The antibody Fv described here covers a surface of helices and adjoining loops on a helix-turn-helix transcriptional regulator from Leuconostoc suionicum. Every structure is predicted, and every binding outcome is computed from those structures rather than measured.

Target sequence: MEIRFPIQLKKLRTGLSMSQEDIAGKLYISRQAVSRWESGDATPDMSNLIKLAEIFDCSLDTLVLGTEPKQDNIDDKIDKWWVAIPLVAILGGTIPDIIQAFK

Starting Fv: VH: QVQLQQSGPRLVRPSQTLSLTCAISGDSVTSRNIHWSWIRQSPSRGLEWLGRTSYILDWTNDYAVSVKSRITVNPDTSRNQFTLQLNSVTPEDTALYYCARIPAPPYPDKDHYWGQGTLVTVSS VL: QSALTQPASVSGSPGQSITISCTGTSSNIGGFDIITWYQQHPDKAPKVLLYYVSNRQSGVSSRFSGSKSGNTASLTISGLQAEDQADYHCSSMADDKYFVFGGGTKLTVL

Predicted complex (target, then binder):
Amino acid sequence: MEIRFPIQLKKLRTGLSMSQEDIAGKLYISRQAVSRWESGDATPDMSNLIKLAEIFDCSLDTLVLGTEPKQDNIDDKIDKWWVAIPLVAILGGTIPDIIQAFK
Amino acid sequence: QVQLQQSGPRLVRPSQTLSLTCAISGDSVTSRNIHWSWIRQSPSRGLEWLGRTSYILDWTNDYAVSVKSRITVNPDTSRNQFTLQLNSVTPEDTALYYCARIPAPPYPDKDHYWGQGTLVTVSS
Amino acid sequence: QSALTQPASVSGSPGQSITISCTGTSSNIGGFDIITWYQQHPDKAPKVLLYYVSNRQSGVSSRFSGSKSGNTASLTISGLQAEDQADYHCSSMADDKYFVFGGGTKLTVL
């Protein structure tokens, strides 16, 4: 699997008609940081990845890998939070936060 | 299946406000990441995007520069519809007006839906 | 004046392939992949054929295909049929926020 985040960020934000400044405003960061993400010169931290997935209403798999979600499975919509939870656990989330996210 | 049904007057006098309604069935106006859009078509200008309202994390509106000072697009969640108001119309606003459901790619739904159109004439 | 340039008309015989161009600038077609093609029969609303340059809308024949090179997007219709006679429009995102349309192309099937 190839990392596609720079390409996916541009595709998803332009699909919502959001500028880099609009994204930056939602995340409370500079537009330059968003621009560096799209060029591949920098990567976001986990907190910003989770916020982006919320903005785009998509899974981390879609955001990072460009995989297409399965539309005819209600469990896939429930499960997109499950995909994010293991990454948070690996990156040092607390046990209470992890249990709450499984909810 | 999603359907968009338009309603509104066909004749508007100059300087008045043009008001159109687009009723939605088969979807909710509050569906995330859908651009609820207005487009018009005239022989002289062809197709022209006017603006949209979208529910992302909150309601966001964007309008074409050419009409930004005169246009408002509003959702109506209680009636599951959205509206166009275009103030201070002139005969140059005579056109066939369409509403449209334009989903943000790539999902949740890739299909676009358009209303049937409302021909609005602006004439004294 | 349309922001995107299309030929005013094109024609072809049944079974042939034709291509309709849509030319813009780096601020629209050249800079974004939010590019949509529409078919419009007389007295009907436009129907989406392709979005994101080359993705077909549900129910659209594989005879319709799309591509982009530089500032020009192209719609190709293979195996022309009489029912393909219609107006064809292109649209593109512009400047991250706006949408612009081409002037339209009338396709005549001879």

Numbering runs sequentially along each chain and follows no antibody scheme. Antibody residues are marked VH or VL, and unmarked residues belong to the target. Each design makes one substitution in the current lead, initially the starting Fv.

With phenylalanine in place of VH Leu57, the Fv loses to the current lead on predicted affinity. The CDR-H2 leucine rests against Glu54 and Ile55. A rigid ring may fit that helix less well, but the variant has no reliable pose to confirm this.

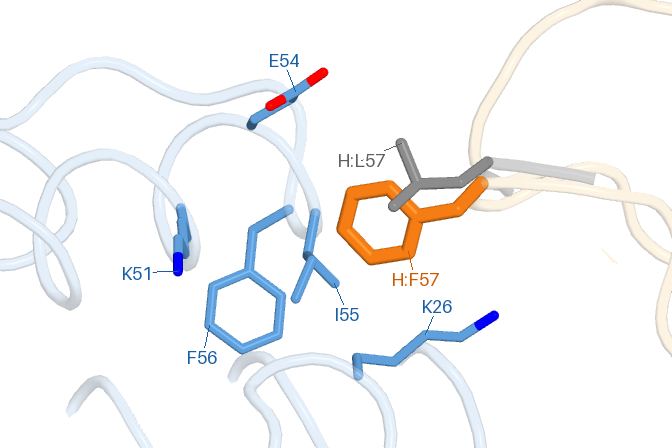
Phenylalanine (orange) in place of VH Leu57 (gray), overlaid on the earlier pose, with target residues including Glu54 and Ile55 in blue. Dashes in these pictures mark polar contacts in a single prediction; a bond that most other predictions lack is treated as absent in the text.

Glycine in place of VL Met93 will likely impair engagement. The methionine reaches from CDR-L3 to Thr14 and Ser17, and glycine has no side chain to fill that space. Lost packing is a plausible cause, though the new pose is uncertain.

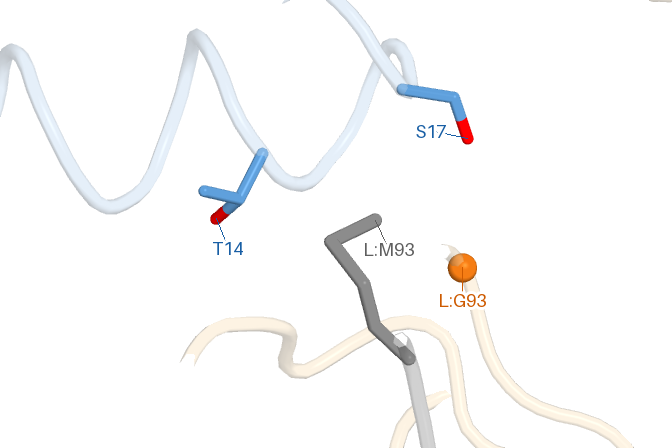
Glycine in place of VL Met93, beside target Thr14 and Ser17.

The design with glycine in place of VH Asn33 is predicted to bind worse. This CDR-H1 asparagine touches Leu16 and hydrogen-bonds to the Phe56 backbone. No dependable pose emerges, but glycine would remove the amide and may also loosen the loop.

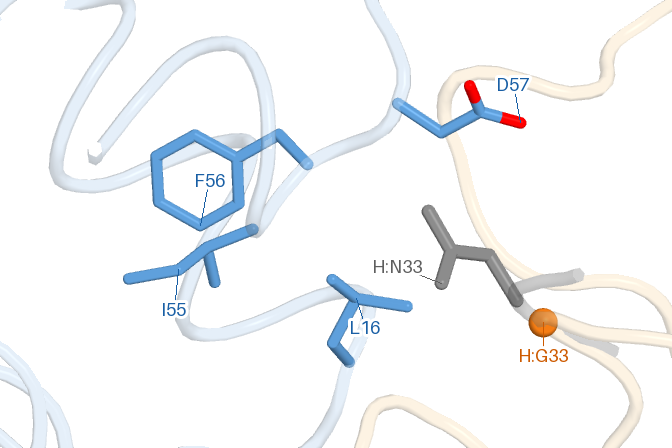
Glycine in place of VH Asn33, near target Leu16 and Phe56.

Alanine in place of VH Pro108 gives a complex that is likely about as tight as the current lead's. The CDR-H3 proline only grazes Gln71 and alanine makes no lasting contact, so little seems to be at stake. Proline stays.

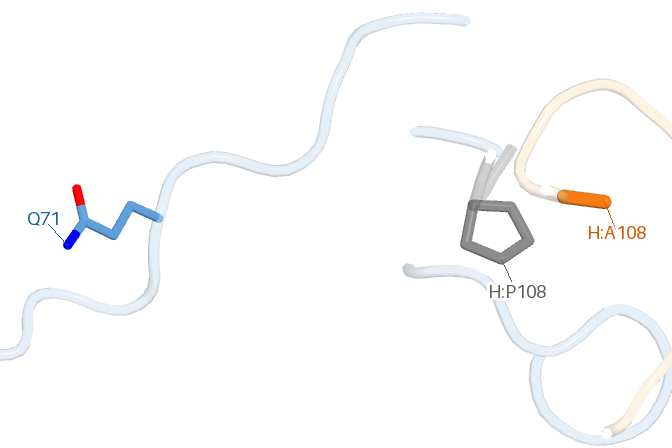
Alanine in place of VH Pro108, with target Gln71.

Asparagine in place of VL Lys97 brings a predicted loss in binding. The CDR-L3 lysine forms a salt bridge with Asp22, which a neutral amide cannot reproduce. That may explain the result, although the variant cannot be placed with confidence.

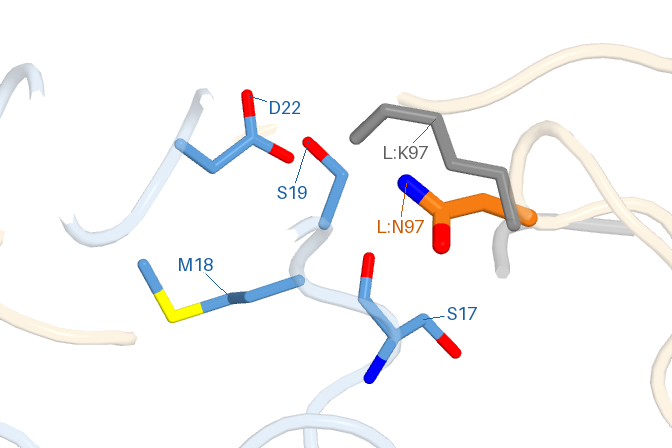
Asparagine in place of VL Lys97, overlaid on the earlier pose near target Ser17 and Asp22.

With leucine in place of VL Met93, the design wins on predicted affinity and becomes the current lead. Both side chains lie against Thr14 and Ser17, so the contacts alone do not explain the gain. Leucine is less flexible and may pay a smaller price for settling there.

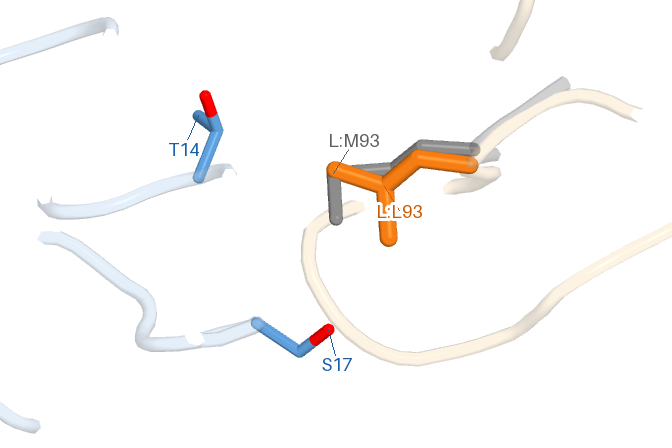
Leucine in place of VL Met93, beside target Thr14 and Ser17.

Isoleucine in place of VH Ala104 is expected to impair engagement severely. The alanine's methyl group, in CDR-H3, sits against Leu16. A larger, branched side chain may crowd this spot, but there is no trustworthy pose in which to check.

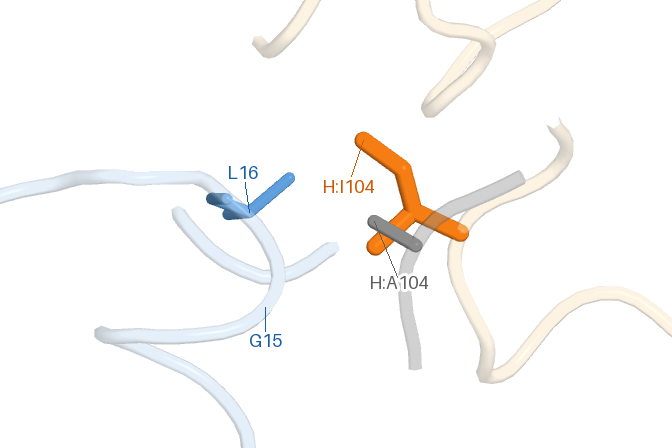
Isoleucine in place of VH Ala104, overlaid on the earlier pose by target Gly15 and Leu16.

The design with phenylalanine in place of VH Tyr107 is modelled as binding worse. In the current lead this CDR-H3 tyrosine has no consistent target contact, whereas phenylalanine meets Asp57, and VH Ile56 picks up Met18. These added contacts leave the cost of removing the hydroxyl unexplained.

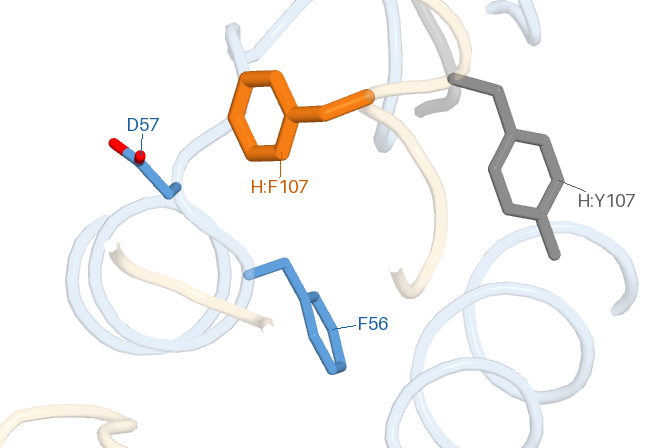
Phenylalanine in place of VH Tyr107 near target Phe56 and Asp57, with the earlier Fv overlaid on the new pose.

Serine in place of VH Arg32 likely makes the complex far looser. From CDR-H1, arginine hydrogen-bonds to the backbone of Glu54 and Ile55 and leans on Asp57. Serine holds none of these, and the bond from VH Asn33 to Phe56 also goes. New CDR-H2 contacts with Met18 and Lys26 apparently cannot compensate. Arginine's reach and charge probably suit the carbonyls exposed at this helix end.

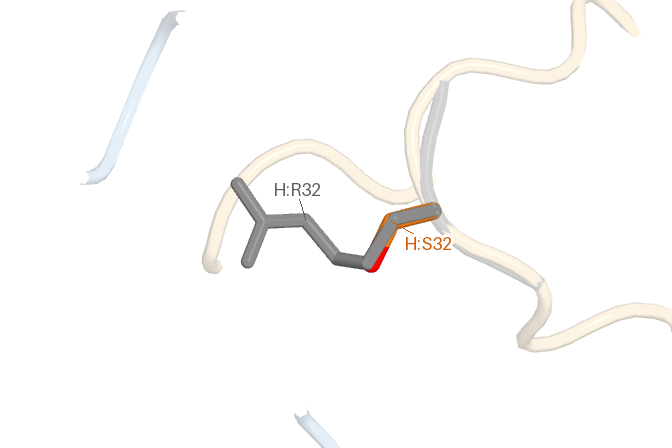
Serine in place of VH Arg32, with the earlier Fv overlaid on the new pose.

With leucine in place of VH Asn33, the design loses on computed affinity. Leucine keeps the Leu16 contact and adds Asp57, but gives up the hydrogen bond to the Phe56 backbone. VH Arg32 leaves Asp57, while CDR-H2 again gains Met18 and Lys26. Together with the glycine result, this suggests that the position needs a polar amide as well as bulk.

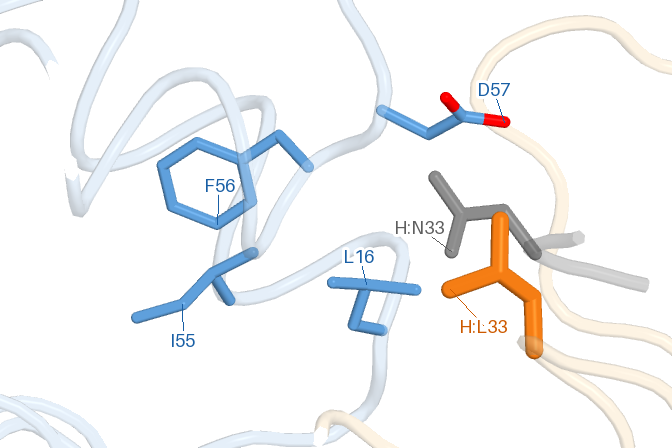
Leucine in place of VH Asn33, among target Leu16, Phe56 and Asp57.

Tryptophan in place of VL Tyr52 will likely leave engagement much as it is. The CDR-L2 tyrosine touches Lys11, while tryptophan finds no stable partner. VL Ile34 loses Thr14, but VH Ile56 gains Met18 and VH Tyr107 bonds to the Asp57 backbone, so the changes may cancel. Tyrosine is retained.

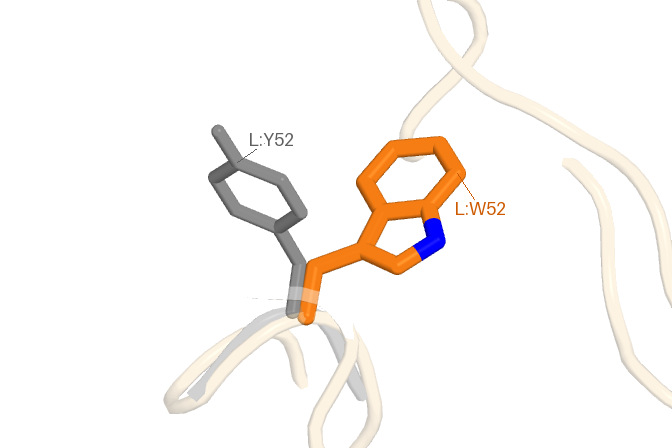
Tryptophan in place of VL Tyr52, with the earlier Fv overlaid on the new pose.

The design with tyrosine in place of VH Pro105 is predicted to bind far better and becomes the current lead. Proline touches only Gly15. Tyrosine spreads across Leu12, Gly15 and Leu16 and hydrogen-bonds to the Leu12 backbone. Elsewhere in CDR-H3, VH Ala104 gains Gly15 and VH Tyr107 gains Pro69. The benefit plausibly comes from a ring that covers a nonpolar patch while its hydroxyl pairs with the main chain.

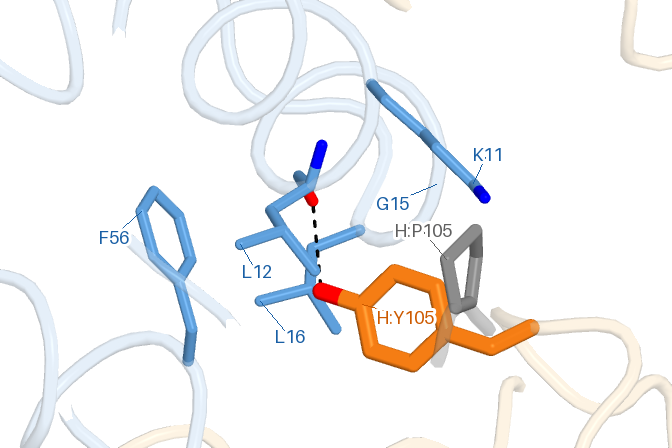
Tyrosine in place of VH Pro105, with target Leu12, Gly15 and Leu16.

Glutamate in place of VL Lys97 likely gives a looser complex. The salt bridge to Asp22 disappears, and glutamate, which that aspartate would tend to repel, makes no persistent contact. VH Tyr105 also moves its hydrogen bond from the backbone of Leu12 to that of Phe56.

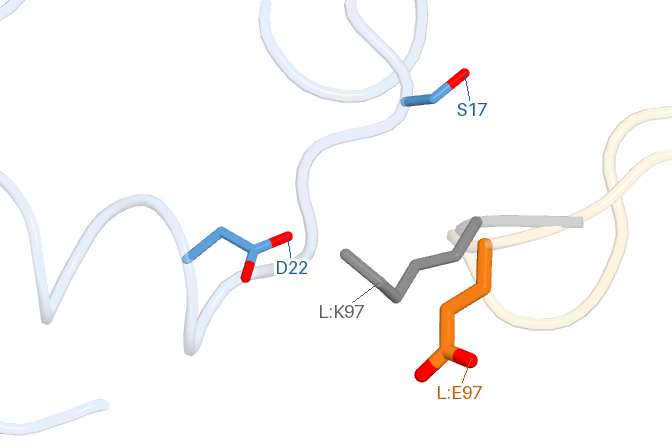
Glutamate in place of VL Lys97, near target Ser17 and Asp22.

Asparagine in place of VL Lys97, tried this time in the current lead, brings a large predicted loss. It touches Ser17 and bonds to its backbone, but the Asp22 salt bridge is gone, as is the one between VL Asp96 and Arg13. VH Arg52 gains a bond to Ser17, and VH Tyr105 shifts toward Phe56 and off Gly15. Losing both ion pairs may be why the drop exceeds that with glutamate.

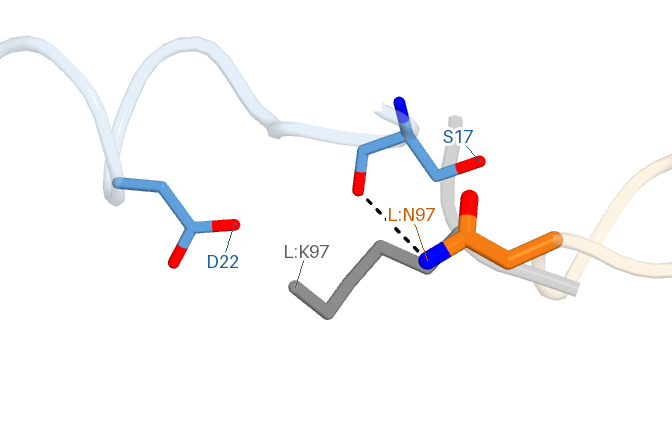
Asparagine in place of VL Lys97, near target Ser17 and Asp22.

With tryptophan in place of VH Ile56, the design loses heavily on predicted affinity. The CDR-H2 isoleucine contacts Leu16 and Met18, and tryptophan keeps Met18 but trades Leu16 for Ile55. VH Arg32 loses its hold on Ile55 and Asp57, suggesting that the bulky indole disturbs this neighbouring anchor.

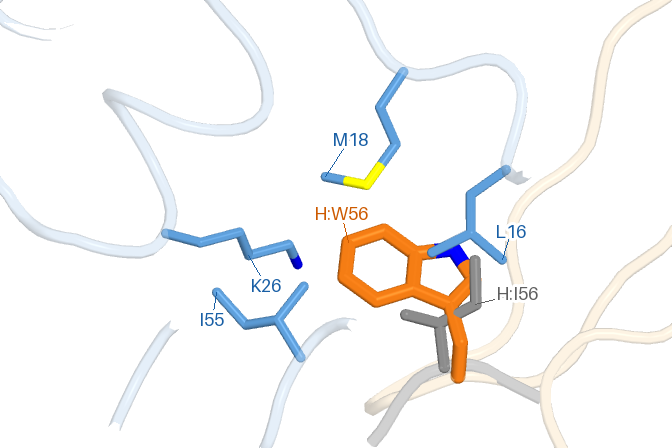
Tryptophan in place of VH Ile56, among target Leu16, Met18 and Ile55.

Glutamine in place of VH Arg52 is expected to enhance engagement, and this design becomes the current lead. The CDR-H2 arginine bonds to the Leu16 backbone, whereas glutamine bonds to Ser17. VL Lys97 adds hydrogen bonds with Ser17 too, and VL Asp96 moves from Ser19 to Thr14. A smaller, neutral side chain may let CDR-L3 settle more closely on this target loop.

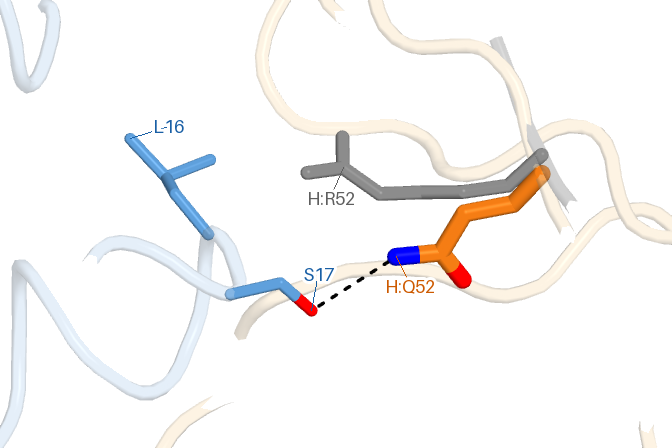
Glutamine in place of VH Arg52, beside target Leu16 and Ser17.

The design with tryptophan in place of VH Thr60 is predicted to bind about equally well, so threonine stays. Threonine only brushes Lys26, while tryptophan lies across Met18, Asp22 and Lys26. The backbone of VL Lys97 loses its bond to Ser17, which may offset the extra packing.

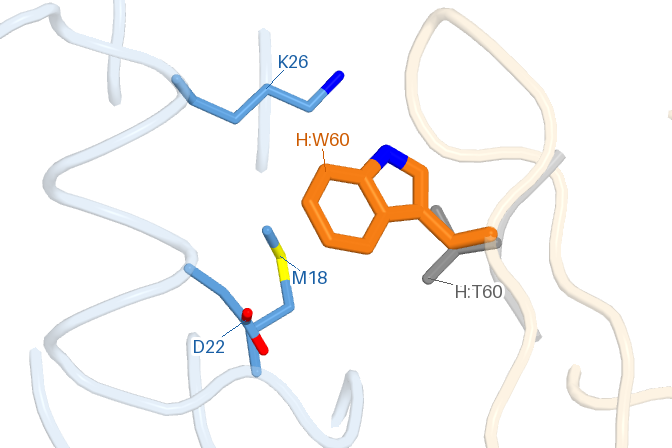
Tryptophan in place of VH Thr60, with target Met18, Asp22 and Lys26.

The best design overall carries leucine in place of VL Met93, tyrosine in place of VH Pro105 and glutamine in place of VH Arg52. Its interface is modelled with confidence, and it is predicted to bind far better than the starting Fv.

Final Fv: VH: QVQLQQSGPRLVRPSQTLSLTCAISGDSVTSRNIHWSWIRQSPSRGLEWLGQTSYILDWTNDYAVSVKSRITVNPDTSRNQFTLQLNSVTPEDTALYYCARIPAYPYPDKDHYWGQGTLVTVSS VL: QSALTQPASVSGSPGQSITISCTGTSSNIGGFDIITWYQQHPDKAPKVLLYYVSNRQSGVSSRFSGSKSGNTASLTISGLQAEDQADYHCSSLADDKYFVFGGGTKLTVL

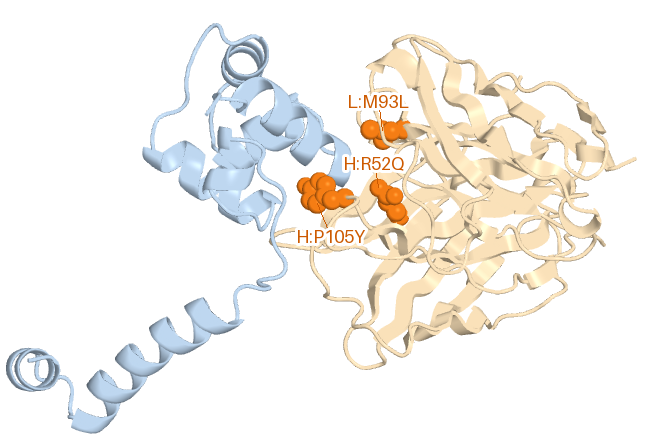
The final complex, with the target pale blue, the Fv pale orange and the side chains that differ from the start as orange spheres.

The predictions favor a binder that covers the target from Leu12 to Met18 and holds the backbone from Glu54 to Phe56. On the first stretch, they prefer tyrosine at VH 105 for packing and a hydrogen bond, leucine at VL 93 against Thr14, and a neutral amide at VH 52 for Ser17. On the second, they prefer the hydrogen-bond donors VH Arg32 and VH Asn33. Complementary charges complete the interface, with VL Lys97 facing Asp22, VL Asp96 facing Arg13 and VH Asp58 facing Lys26, though only the first pair is probed by substitution.

The predictions argue against extra bulk at VH 56, VH 57 and VH 104, against stripping the side chain from VL 93, and against removing the polar groups at VH 32, VH 33 and VH 107 or the positive charge at VL 97. VH 60, VH 108 and VL 52 tolerate the substitutions tried, and added contact alone does not ensure tighter predicted binding.